# Designing a minibinder against an AraC family regulator

The target is an AraC family transcriptional regulator from Rhodobacterales.

Target sequence, possibly a single domain: MTRHDHPAATYEARIRRVTRYIVDTPDGDLSLDALADVAAMSRFHFHRVYAAMTGETVAQAVRRLRLHRAGKWLVQGVIR

Starting binder sequence: SKELEAEIRSDARSLAEKLVEIFLTPGSTLRAAQELERFMKRFKKKYKKATGSAGRLVRRLMSLLSNFLGLLKRGAAADAADAAANNQ

Predicted starting complex, target first:
Amino acid sequence: MTRHDHPAATYEARIRRVTRYIVDTPDGDLSLDALADVAAMSRFHFHRVYAAMTGETVAQAVRRLRLHRAGKWLVQGVIR
Amino acid sequence: SKELEAEIRSDARSLAEKLVEIFLTPGSTLRAAQELERFMKRFKKKYKKATGSAGRLVRRLMSLLSNFLGLLKRGAAADAADAAANNQ
């Protein structure tokens, strides 16, 4: 996809896209390389930008969101 | 009794809602583990005398919660290891 003219806005939009991807596809490929591809950034640049913009590393975010999914499954078991 | 089972399910639902809220915050895995551990202690004490189907429900929930607590503690430890590595 083509890049935007405003780098800061582009980074924000790309990080938002990655966050949405993690939330929407918890069983998908959530490796650093795959998420960097979603952001259209190099692996190392993406890792740094993600942490700066969100306040946690990509690994921490993936781990937290997978645990959130496990918690939702727990809720389903309780209700059932 | 149905009233007791409803109370057990209501307590578990309140925990789930609180955990979901905690998970919305970055870096929250340790806090979630601590909250779950506190809940499990209170829950076990509150329903210590539950028998029959209510007792079975309590045991099932405690087993699920114990497994989830293990996952949270391992996740919190991994988060701490990542933070230490990034500081170097």
């Amino acid at each position: 996809m083509t890049r935007h003219d405003h780098p800061a806005a582009t980074y924000e939009a790309r990080i938002r896209r990655v966050t949405r991807y993690i939330v929407d596809t918890p069983d998908g490929d959530l490796s650093l390389d795959a998420l960097a591809d979603v952001a259209a950034m190099s692996r190392f640049h993406f890792h740094r930008v993600y942490a700066a913009m969100t306040g946690e590393t990509v690994a921490q975010a993936v781990r937290r969101l997978r645990l959130h999914r496990a918690g939702k499954w727990l809720v389903q078991g309780v209700i059932r | 009794s149905k009233e007791l089972e409803a109370e057990i399910r209501s307590d578990a639902r309140s925990l789930a809602e609180k955990l979901v809220e905690i998970f919305l915050t970055p870096g929250s895995t340790l806090r979630a583990a601590q909250e779950l551990e506190r809940f499990m202690k209170r829950f076990k004490k509150k329903y210590k005398k539950a028998t029959g189907s209510a007792g079975r429900l309590v045991r099932r929930l405690m087993s699920l919660l114990s497994n989830f607590l293990g996952l949270l503690k391992r996740g919190a430890a991994a988060d701490a290891a990542d933070a230490a590595a990034n500081n170097q």

All structures and effects on binding described here are a prediction model's presumably reasonable guesses, not measurements.

1. Q: The starting design is the current lead. What does glutamate in place of Pro26, in a binder loop, do?
A: Computed binding goes down. Pro26 rests against the target's Glu56, whereas the variant cannot be placed with confidence. Repulsion between the two glutamates is possible, as is a loop loosened by the loss of proline's ring.

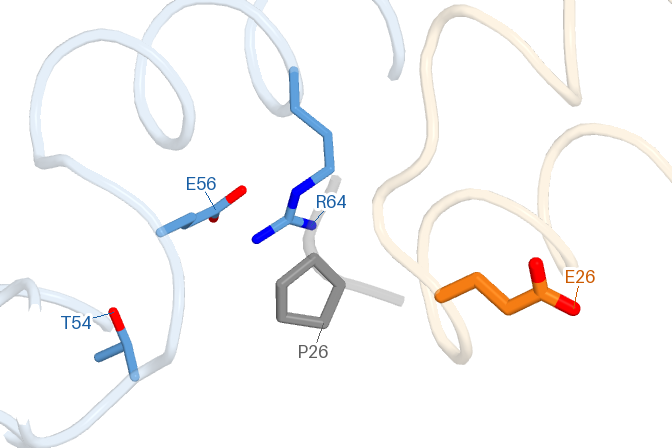
Glutamate in place of Pro26, overlaid on the lead's pose, with the old side chain gray, the new one orange, and target residues Thr54, Glu56 and Arg64 blue. Here and below, any dashes link polar atoms that lie close in one sampled model; the text follows the consensus of the predictions, so the two can differ.

2. Q: How does glutamate fare in place of Phe23, in the binder's first helix?
A: Predicted binding is about the same, so phenylalanine stays. Both residues contact the target's Leu67 and His68 and hydrogen-bond through their backbone to its Arg64. Glutamate gives up packing against Arg64 but adds a hydrogen bond to the His68 backbone, which may compensate.

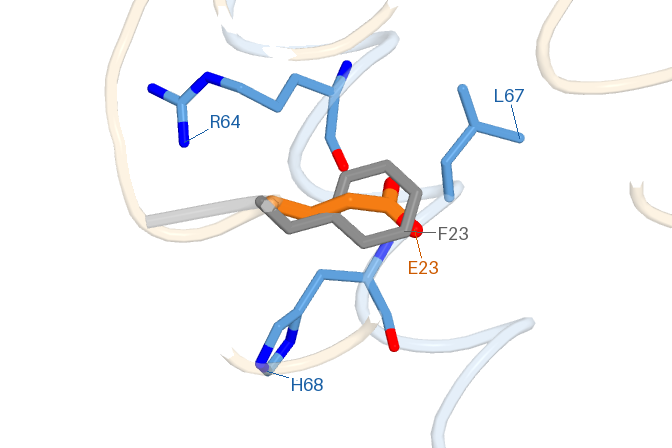
Glutamate in place of Phe23, with target residues Arg64, Leu67 and His68.

3. Q: What about isoleucine in place of Phe68, in the binder's third helix?
A: The predicted effect is negative. The phenylalanine ring spreads across the target's Leu67, Ala70, Gly71 and Leu74, and no reliable pose emerges without it. Alanine and glycine leave room on a helix surface that a shorter, branched side chain probably cannot fill.

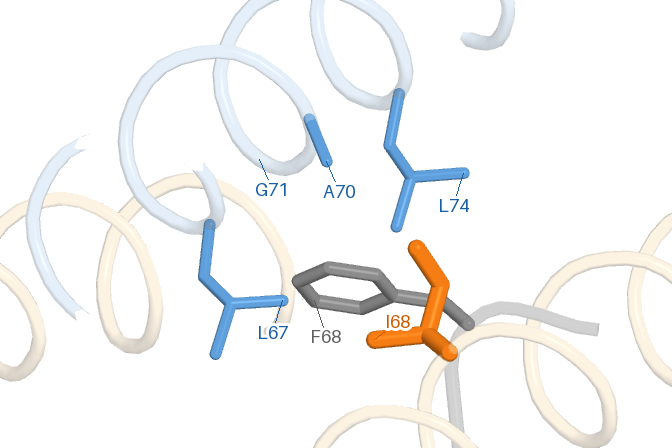
Isoleucine in place of Phe68, with target residues Leu67, Ala70, Gly71 and Leu74.

4. Q: What follows from asparagine in place of Leu64, in the same binder helix?
A: Computed binding holds roughly level, and leucine is retained. The contact shifts from the target's Leu74 to its Val78. Since a polar residue serves about as well, this leucine's packing seems to contribute little.

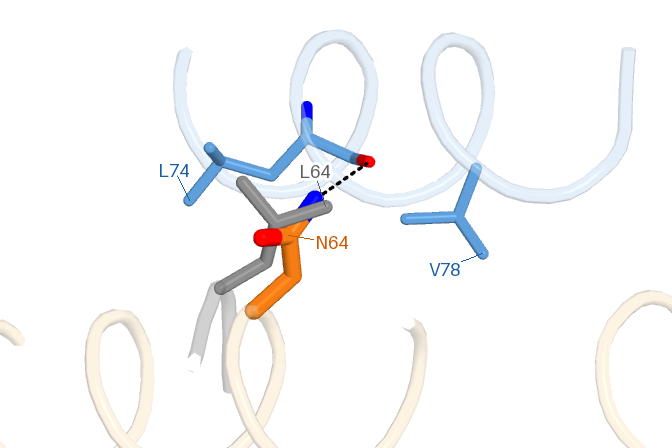
Asparagine in place of Leu64, with target residues Leu74 and Val78.

5. Q: How does the binder respond to tyrosine in place of Arg9, in its first helix?
A: The predicted effect is neutral, and the lead stands. Arginine's hydrogen bond to the backbone of the target's Val78 gives way to packing against neighboring Ile79, apparently an even trade.

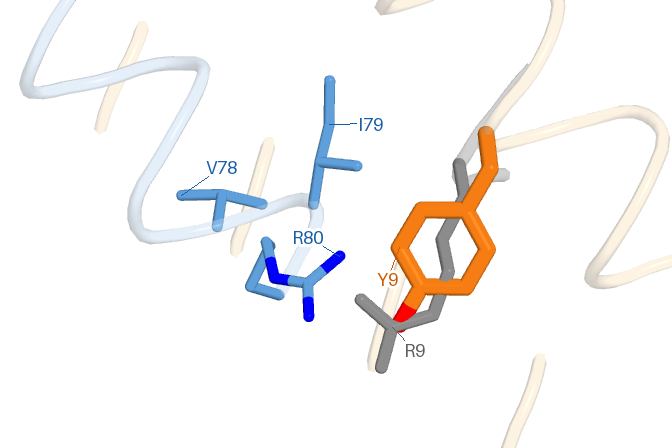
Tyrosine in place of Arg9, with target residues Val78, Ile79 and Arg80.

6. Q: What happens with tyrosine in place of Asp79, in the binder's third helix?
A: The mutation is predicted to impair binding. Aspartate lies against the target's Gln60 and forms a salt bridge with its Arg63. The variant's placement is uncertain, but an uncharged ring cannot supply that ion pair, a likely reason for the decline.

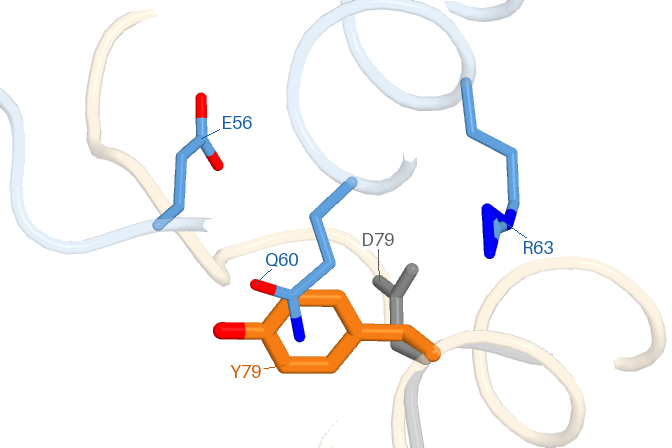
Tyrosine in place of Asp79, overlaid on the lead's pose, with target residues Glu56, Gln60 and Arg63.

7. Q: And phenylalanine in place of Thr25, in the binder's loop?
A: Computed binding hardly moves, so threonine remains. Either residue only grazes the target's Arg64. Extra hydrophobic surface presumably earns nothing where there is so little to bury it against.

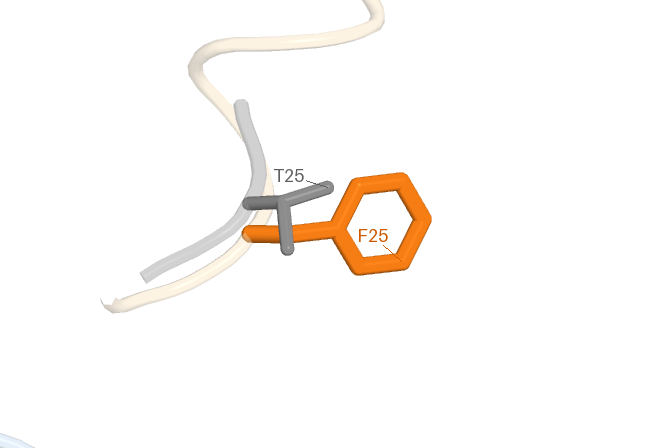
Phenylalanine in place of Thr25, with no target residue near enough to draw.

8. Q: What does glutamate do in place of Leu64, in the binder's third helix?
A: The variant is predicted to bind about as well as the lead, which is kept. Glutamate preserves the contact with the target's Leu74, perhaps through the carbon stem of its side chain. Together with round 4, this suggests a tolerant position.

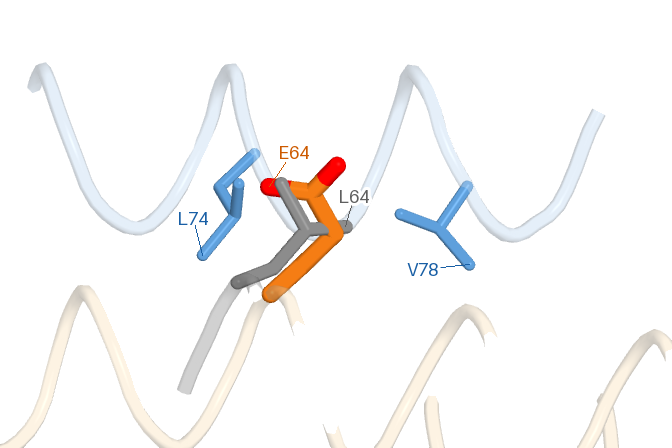
Glutamate in place of Leu64, with target residues Leu74 and Val78.

9. Q: Farther along that binder helix, how does glutamine fare in place of Ala78?
A: Predicted binding is essentially unchanged, and alanine stays. Both residues sit against the target's Arg63, and the longer side chain finds no additional partner.

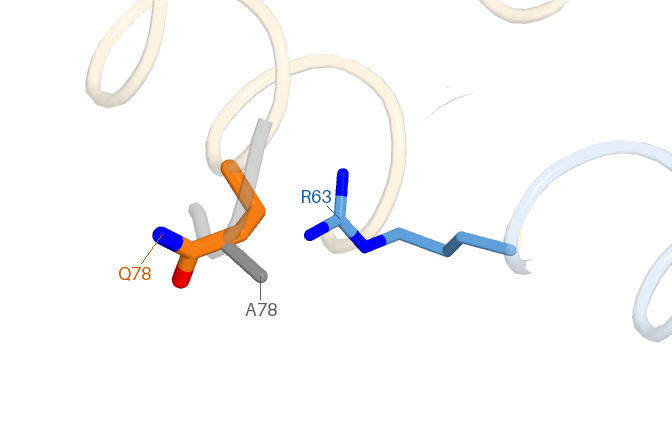
Glutamine in place of Ala78, with target residue Arg63.

10. Q: What comes of tyrosine in place of Pro26, in the binder's loop?
A: It is computed to be unfavorable. Proline's fit against the target's Glu56 gives way to an uncertain pose. Tyrosine is uncharged, so repulsion cannot explain both this result and round 1; losing proline's shape or rigidity could.

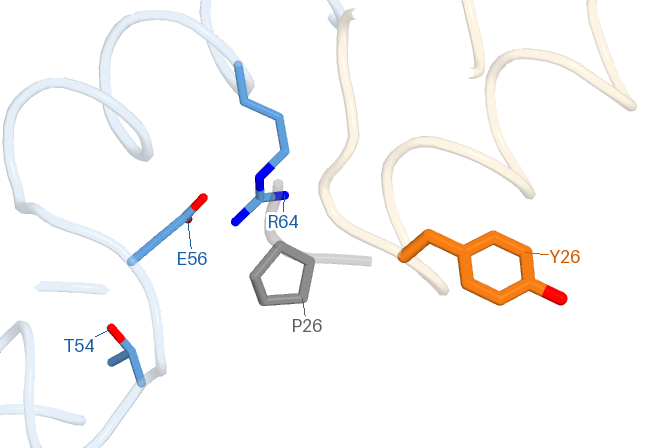
Tyrosine in place of Pro26, overlaid on the lead's pose, with target residues Thr54, Glu56 and Arg64.

11. Q: What about isoleucine in place of Thr29, in the binder's second helix?
A: Computed binding goes up, and this variant becomes the current lead. Threonine only brushes the target's Arg64 and Leu67, while isoleucine settles against both and reaches Arg63 too. A larger, wholly nonpolar side chain plausibly suits the leucine and the long carbon stems of the arginines.

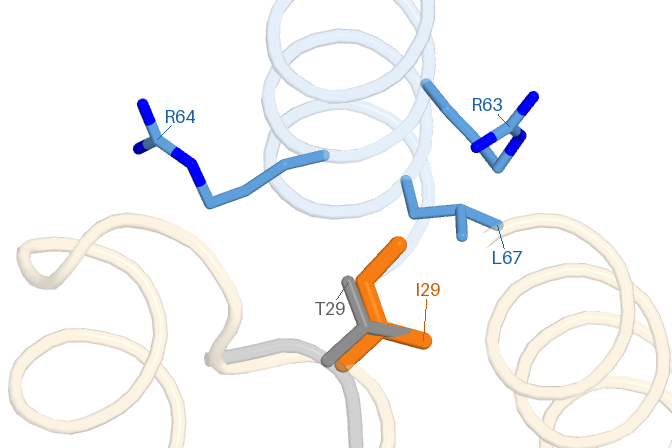
Isoleucine in place of Thr29, with target residues Arg63, Arg64 and Leu67.

12. Q: With Ile29 now in the binder, what does leucine in place of Pro26 do?
A: The variant is predicted to bind far worse. Where the lead holds proline against the target's Glu56, this design has no trustworthy placement. Hydrophobic character alone seems to be no substitute for proline in this loop.

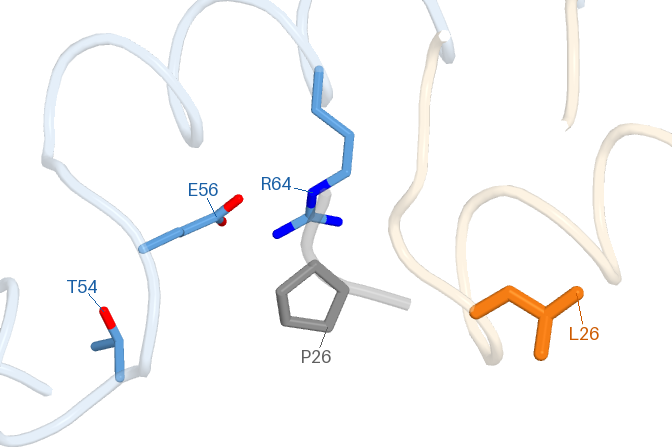
Leucine in place of Pro26, overlaid on the lead's pose, with target residues Thr54, Glu56 and Arg64.

13. Q: How does glutamate fare in place of Ala12, in the binder's first helix?
A: The predicted effect is negligible, so alanine is kept. Glutamate leans on the target's Val75 and Ile79, which alanine scarcely reaches. The cost of bringing a charge near these nonpolar residues may cancel the added packing.

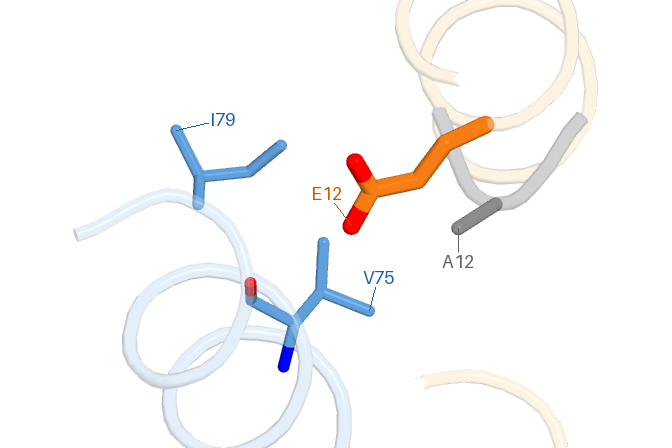
Glutamate in place of Ala12, with target residues Val75 and Ile79.

14. Q: What happens with histidine in place of Pro26, in the binder's loop?
A: Computed binding goes down sharply. Proline's contact with the target's Glu56 is again replaced by no dependable arrangement. Charged, aromatic, aliphatic and polar replacements have all fallen short, which points to proline's restraint of the backbone. That restraint may position the binder's Gly27 for its backbone hydrogen bond to Glu56.

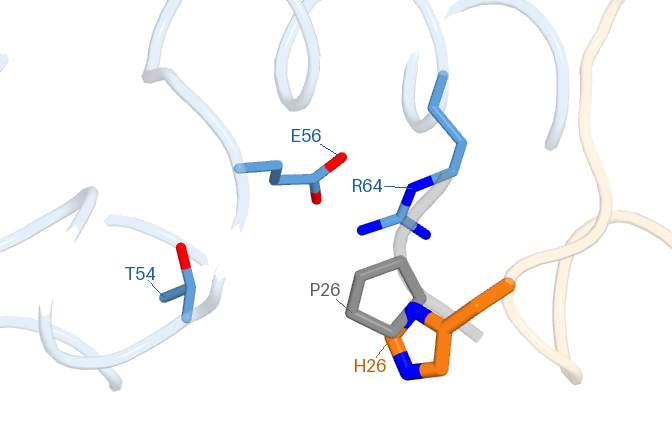
Histidine in place of Pro26, overlaid on the lead's pose, with target residues Thr54, Glu56 and Arg64.

15. Q: What follows from leucine in place of Arg13, in the binder's first helix?
A: The mutation is predicted to improve binding greatly, and it joins Ile29 in the current lead. Both side chains contact the target's Ile79, but leucine offers it an uncharged partner. Nearby, the binder's Arg9 gains a hydrogen bond to the backbone of target Arg80, while binder Ala12 and Ala16 gain packing against target Val78 and Leu74, respectively. The helix appears to seat more snugly on this hydrophobic patch.

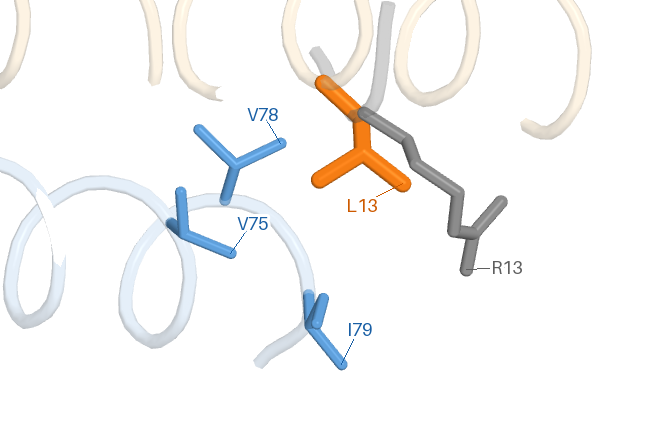
Leucine in place of Arg13, with target residues Val75, Val78 and Ile79.

16. Q: At the same binder position, what does lysine in place of Leu13 do?
A: The predicted effect is negative, so leucine stays. Lysine still meets the target's Ile79, and binder Leu64 picks up target Val78, but the contacts gained in round 15 disappear. As with arginine, a long, positively charged side chain seems a poorer match for this patch.

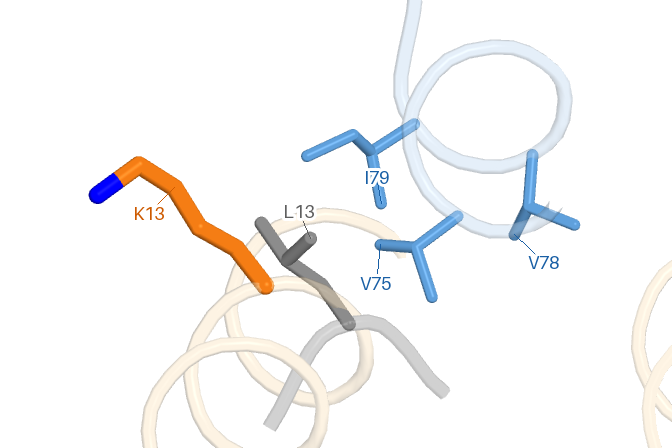
Lysine in place of Leu13, with target residues Val75, Val78 and Ile79.

The best design in the series comes from round 15 and is predicted to bind far better than the start, with a confidently modelled interface. It carries isoleucine in place of Thr29 and leucine in place of Arg13.

Final binder sequence: SKELEAEIRSDALSLAEKLVEIFLTPGSILRAAQELERFMKRFKKKYKKATGSAGRLVRRLMSLLSNFLGLLKRGAAADAADAAANNQ

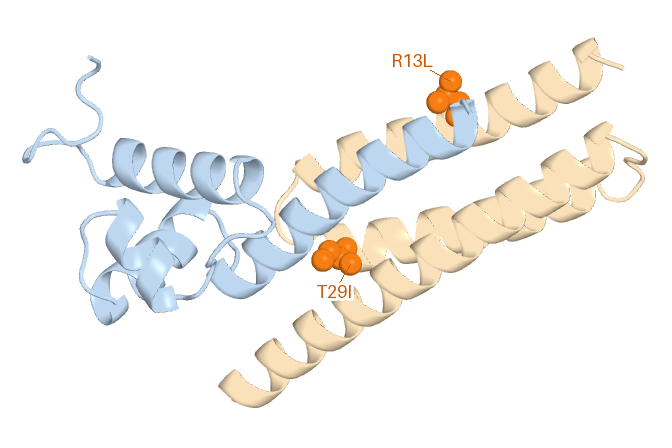
The final complex, with the target pale blue, the binder pale orange, and side chains that differ from the start as orange spheres.

Against this target, the predictions favor nonpolar side chains at three binder positions: leucine at 13 against target Ile79, isoleucine at 29 against target Arg63, Arg64 and Leu67, and a broad phenylalanine ring at 68 over target Ala70, Gly71 and Leu74. They also favor keeping binder Pro26 beside target Glu56, and a negative charge at binder position 79, which joins binder Asp82 in pairing with target Arg63.

Binder positions 9, 12, 23, 25, 64 and 78 accept the mutations tried without predicted gain, so added bulk or contact is not enough in itself. The changes to avoid in the binder, by these predictions, are replacing Pro26, shrinking Phe68 to isoleucine, trading Asp79 for tyrosine, and putting a positive charge at position 13.